A phenylalanine sits in a loop of this target, an orphan bacterial protein, offering an aromatic ring in a site otherwise rich in polar side chains. The binder is a nanobody, numbered sequentially along its chain rather than by an antibody scheme.

Target: MDLYYVNNNSQTTGEHEVHKNGCNFMPSNKAELGMHSTCSSAVQKAKNIYPNVDGCKFCIPNCHTR

Starting nanobody: QVQLQESGGGLVQAGGSLRLSCAASGTFLSIYATGWYRQAPGKERELVAGIFKGGSTGYADSVKGRFTISRDNAKNTVYLQMNSLKPEDTAVYYCAVSKNDDFLRERGIYYWGQGTQVTVSS

Backbone model:
Amino acid sequence: MDLYYVNNNSQTTGEHEVHKNGCNFMPSNKAELGMHSTCSSAVQKAKNIYPNVDGCKFCIPNCHTR
Amino acid sequence: QVQLQESGGGLVQAGGSLRLSCAASGTFLSIYATGWYRQAPGKERELVAGIFKGGSTGYADSVKGRFTISRDNAKNTVYLQMNSLKPEDTAVYYCAVSKNDDFLRERGIYYWGQGTQVTVSS
């Protein structure tokens, strides 16, 4: 299980990026998503906050789609 | 109009150090995130380091522990301190400014500098 966060700032294309604790590129302005056993679970939780989300290509590449 | 002026590149022997500067005019770097990208001949441009709008920093694994990004808001300048340089660090280094925290993707970059050459000889 890992702690996850979602960036409160959207990217230019509209997505809010999800990061796992320990990410090399962790944003300052983020909301905590809690502990999750998979990045898919964290991304789904983030969708409760923002309609467009995606995983960080550096720390959770398996959940990075765009 | 916004302009980014990089400086501090050059030729250095392996194990040496350089400090790159990116001075901005026409805007304030404090309202943006800033990244450093590099491109070696025949390779894709890659993110090396970034400083988020809120001040936290990040580094690619290949440079972590050797490079340090910092921002001086009073001078409107972002720096990249590069230590323990290796021939593999040879590239053109670009300052990249993004709205919000978009610097992780090239398509999120608002302003690019012209680049400064860093050459590390063995």

That phenylalanine is the target's F25, and the binder surrounds it with L47, F52, F103 and L104. Nearby, the binder's CDR3 meets the target loop running from N9 to T13. All structures and binding effects here are computed, not measured, and may be mistaken. Each design is compared with the baseline, the best one so far.

## S56D

S56D, in CDR2, is predicted to be tolerated, with little change in binding. The serine hydrogen-bonds to the backbone of the target's M26, whereas the aspartate bonds to S28. One polar contact seems to replace another, and the baseline keeps serine.

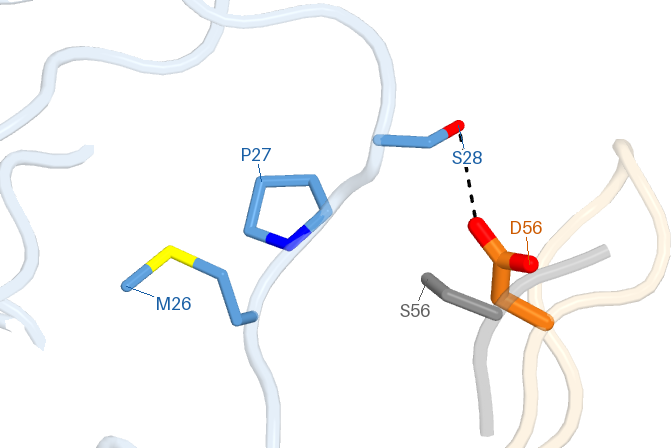
S56D beside target M26, P27 and S28, with the old side chain gray, the new one orange and target residues blue. The close-ups each come from a single predicted structure, whose polar contacts are dashed; only those that persist from model to model count as bonds in the text.

## F52Y

Predicted affinity is higher with F52Y. This CDR2 ring lies against the target's F25, M26 and P27. Tyrosine preserves that packing and adds a hydrogen bond to the F25 backbone, which probably explains the gain. Elsewhere, binder D101 settles against target N9, and binder R105 loses its salt bridge to E15. Y52 joins the baseline.

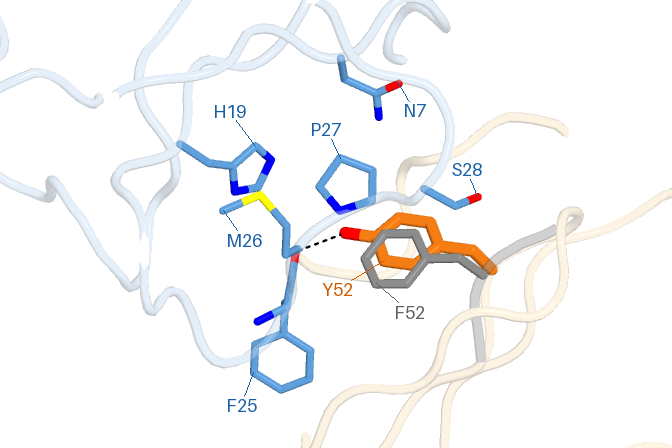
F52Y with target N7, H19 and F25 through S28.

## G50Y

G50Y is predicted to be severely damaging. The CDR2 glycine only grazes the target's F25, and with tyrosine there is no reliable bound structure. A large ring may crowd the space F25 occupies.

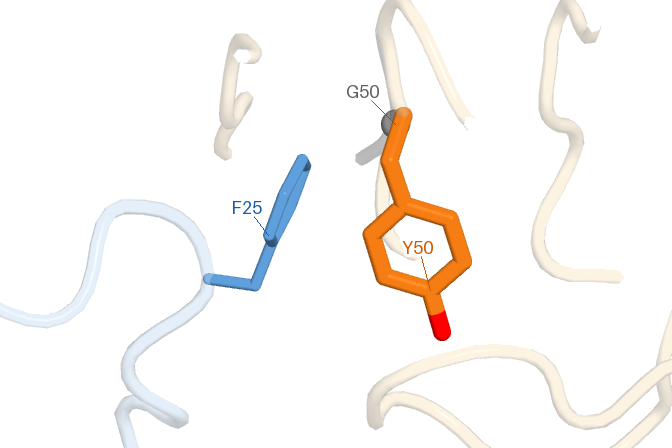
G50Y next to target F25.

## G50D

With G50D, predicted binding is far weaker, and again the complex cannot be placed with confidence. Aspartate is smaller than tyrosine, but it still adds bulk and would put a charge beside the target's nonpolar F25 ring.

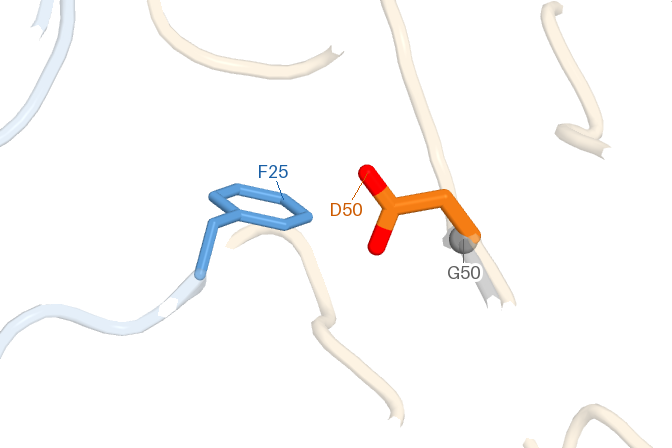
G50D near target F25, with the variant laid onto the baseline's pose.

## D102N and R107Y

Together, the CDR3 changes D102N and R107Y make predicted affinity much lower. D102 touches the target's Q11 and T12 and hydrogen-bonds to the side chain and backbone of T12, while R107 only brushes T12 and R66. The variant yields no dependable pose, and the loss cannot be assigned to either change.

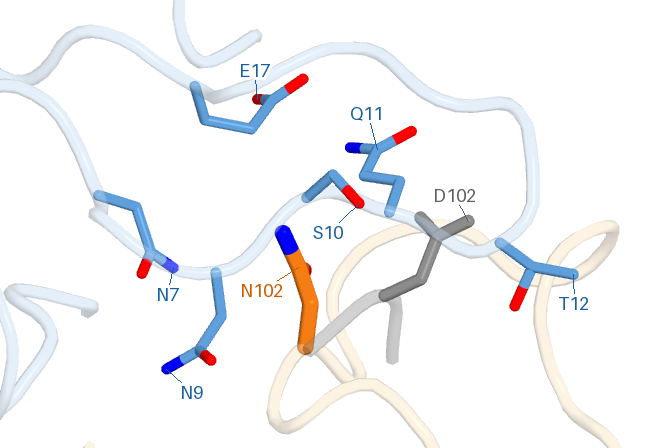
D102N with target N7, N9 through T12, and E17.

## L104M

Predicted binding is weaker with L104M. Both side chains rest against the target's F25 and F58, but the surrounding hydrogen bonds shift. Binder D101 loses its side-chain bonds to N7 and N9, and D102 its bond to the T12 backbone, while new ones form to N7, Q11 and S28. Branched leucine may hold CDR3 in place better than flexible methionine, so it stays.

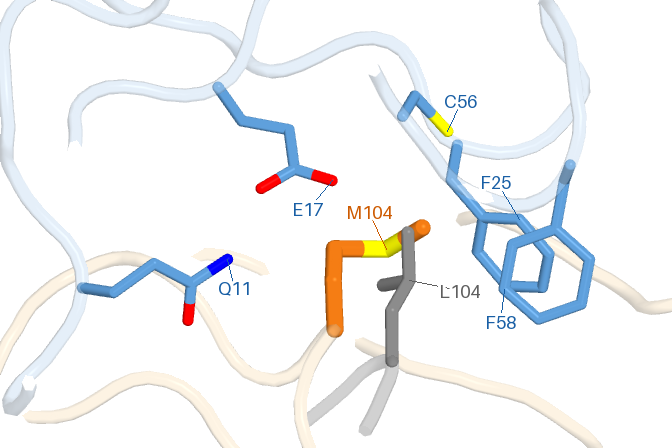
L104M with target Q11, E17, F25, C56 and F58.

## R105W

R105W, also in CDR3, sharply lowers predicted affinity. Arginine lies along the target's Q11 and hydrogen-bonds to T13 and the R66 backbone. Tryptophan gives no trustworthy pose, perhaps because its broad, rigid double ring fits poorly among these polar groups.

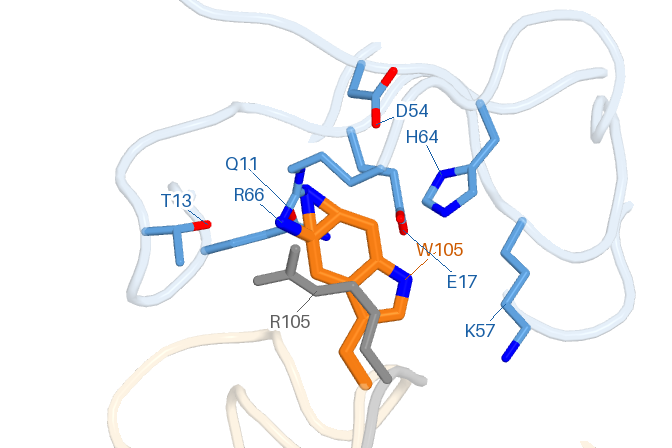
R105W with target Q11, T13, E17, D54, K57, H64 and R66.

## F103G

F103G is predicted to be highly damaging. It removes a CDR3 ring that presses against the target's F25, and no convincing complex remains. Lost packing and a floppier loop could both contribute.

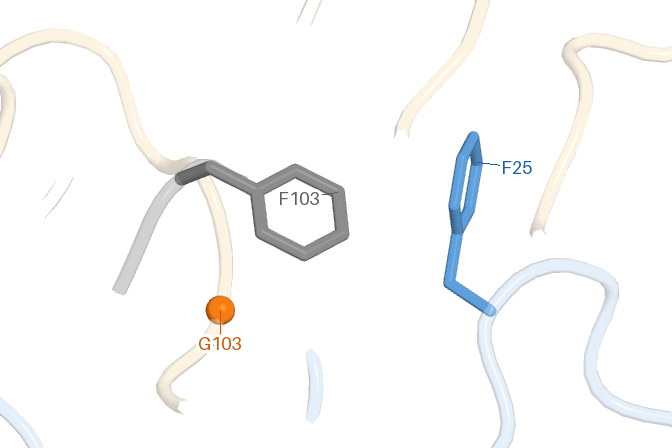
F103G near target F25, with the variant overlaid on the baseline's pose.

## G50L

G50L also leaves predicted binding far weaker, with no reliable pose. Leucine should suit the target's F25 chemically, yet it fares like tyrosine and aspartate. The likely common problem is space: glycine leaves room that these side chains fill.

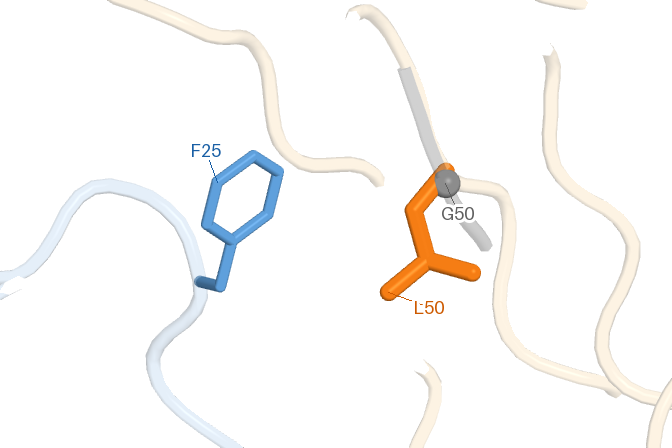
G50L beside target F25.

## T57I and R105Y

Combining T57I and R105Y is predicted to be advantageous. In CDR2, position 57 makes only glancing contact with the target's N24 before and after. Y105 keeps arginine's contact with Q11, but trades the bonds to T13 and R66 for hydrogen bonds to E17 and the K57 backbone, and it nestles against E17, K57 and H64. Binder S56 also gains a bond to S28.

The contacts point to the tyrosine, a ring slimmer than tryptophan with a hydroxyl at its tip, though this design cannot separate the changes. Both enter the baseline.

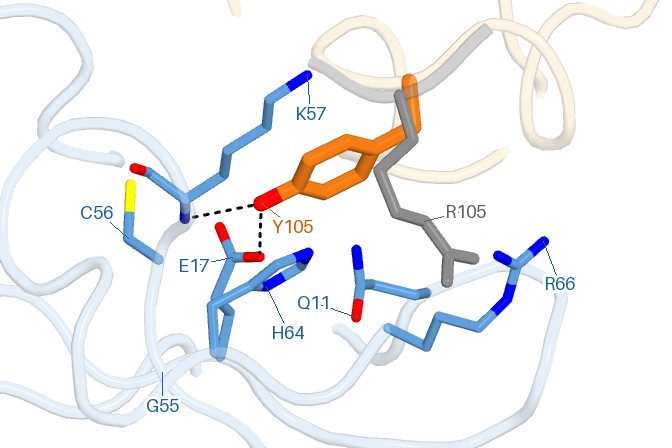
R105Y with target Q11, E17, G55 through K57, H64 and R66.

## G108D

G108D makes predicted binding stronger. The CDR3 glycine hardly reaches the target's T12, but aspartate lies against Q11 and hydrogen-bonds to both the side chain and backbone of T12. Binder R107 also gains a backbone bond to T12, while D102 loses its bond to the T12 backbone and ends up near the like-charged E17. A firmer hold on this target loop apparently outweighs those costs, and D108 is carried forward.

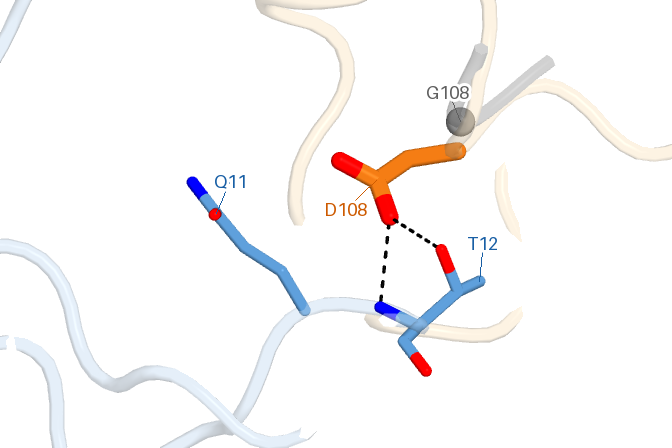
G108D with target Q11 and T12.

## G54S and S56D

Predicted affinity is much lower when G54S and S56D are combined in CDR2, and the binding pose becomes uncertain. G54 only skims the target's S28, whereas S56 now touches it and bonds to it through both side chain and backbone. The earlier tolerance of S56D casts suspicion on G54S, but the baseline has changed since, so either could be responsible.

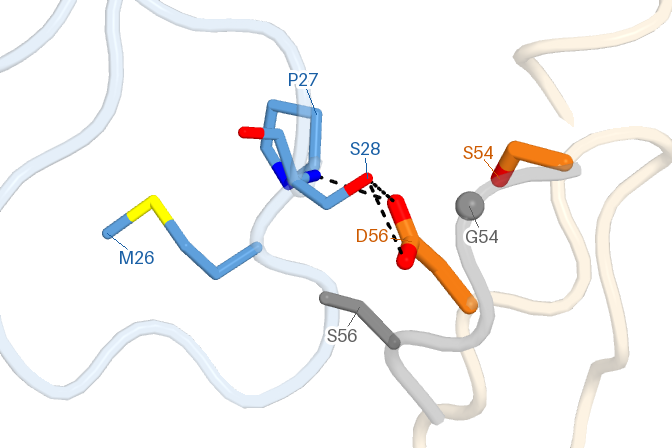
G54S and S56D with target M26, P27 and S28.

## Y105K

Y105K is predicted to be very damaging. Lysine forms salt bridges with the target's E17 and D54 and hydrogen bonds to Q11 and the R66 backbone, but gives up tyrosine's contacts with K57 and H64. Binder N100 and R107 also lose bonds to S10 and T12. The ring's fit seems to be worth more than charge pairing here, so tyrosine stays.

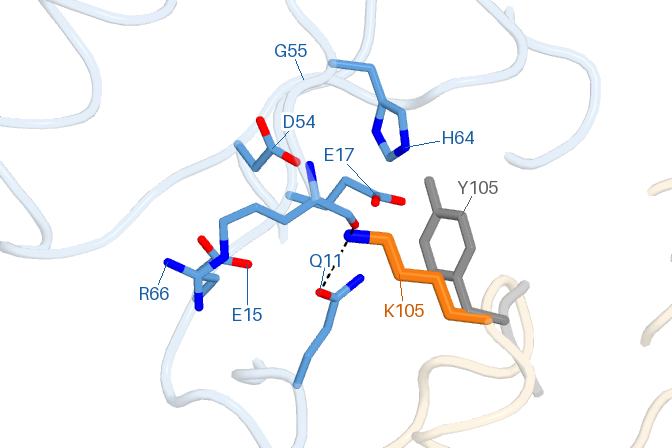
Y105K with target Q11, E15, E17, D54, G55, H64 and R66.

## F103Y and L104F

With F103Y and L104F, predicted binding is far weaker. Both original residues contact the target's F25, and L104 also meets F58. Enlarging them together leaves no credible pose, possibly by overfilling this hydrophobic cluster, though their separate effects are unknown.

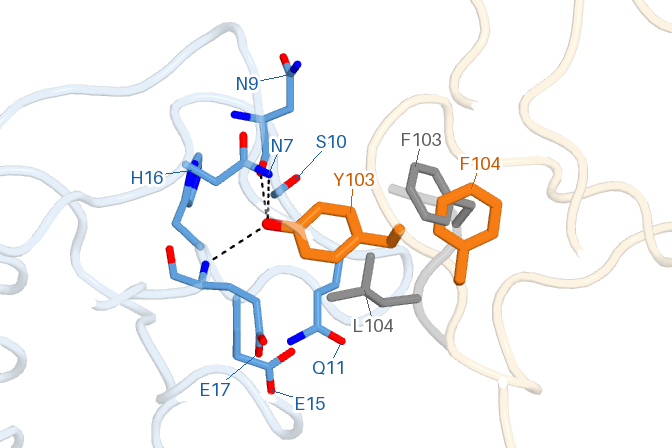
F103Y and L104F with target N7, N9 through Q11, and E15 through E17.

## D102N

On its own, D102N leaves predicted affinity about the same. Aspartate hydrogen-bonds to the target's Q11 but sits near the negative E17, while asparagine only lightly touches N7 and Q11. Relief from repulsion may offset the lost contacts, which include binder N100's bond to S10.

This does not prove that R107Y caused the earlier pair's loss, since D102 was then holding T12, a role D108 now fills. The baseline keeps D102.

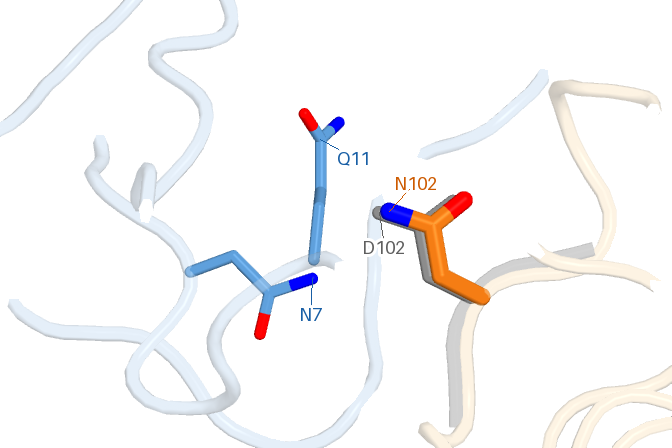
D102N with target N7 and Q11.

## S56N and L104R

The pair S56N and L104R lowers predicted affinity. N56 loses serine's hold on the target's S28 and finds no lasting partner. R104 still contacts F25 and F58 and adds a salt bridge to E17, while binder R107 gains one to E15. However, binder Y52 loses its contacts with F25 and M26. The new charge pairs apparently cannot make up for a loosened CDR2, whichever change causes it.

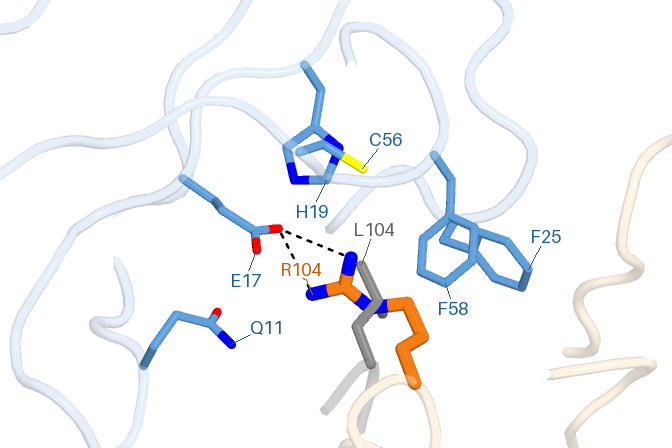
L104R with target Q11, E17, H19, F25, C56 and F58.

## G54R

G54R is predicted to be strongly damaging, and no dependable complex emerges. The glycine's faint contact with the target's S28 does not explain this. CDR2 may need a backbone shape that glycine adopts easily, which would also fit the design containing G54S.

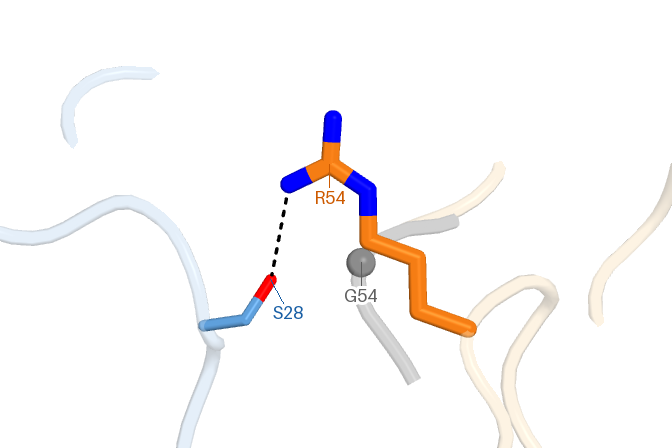
G54R near target S28.

## What the target wants

The best design carries F52Y, T57I, R105Y and G108D. Its predicted binding is far stronger than the starting nanobody's, with moderate confidence in the modelled interface.

Final nanobody: QVQLQESGGGLVQAGGSLRLSCAASGTFLSIYATGWYRQAPGKERELVAGIYKGGSIGYADSVKGRFTISRDNAKNTVYLQMNSLKPEDTAVYYCAVSKNDDFLYERDIYYWGQGTQVTVSS

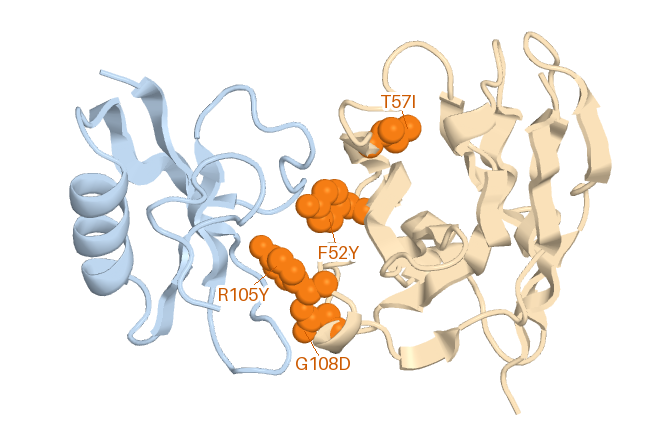
The final complex, with the target pale blue, the binder pale orange and the side chains that differ from the start as orange spheres.

The predictions favor a close hydrophobic fit around the target's F25 and F58, supplied by binder L47, F103 and L104, with a tyrosine at 52 that also bonds to the F25 backbone. On the polar side, they favor tyrosine at binder position 105, reaching target E17, K57 and H64, and aspartate at 108 to hold the Q11–T12 loop. Binder positions 56 and 102 each accept a small polar alternative in at least one setting, and the value of I57 alone is untested.

The predictions argue against replacing the binder's glycines at 50 and 54, stripping the ring from 103, swapping out leucine at 104, or putting tryptophan or lysine at 105. Extra salt bridges do not appear to pay when they come at the cost of packing and hydrogen bonds.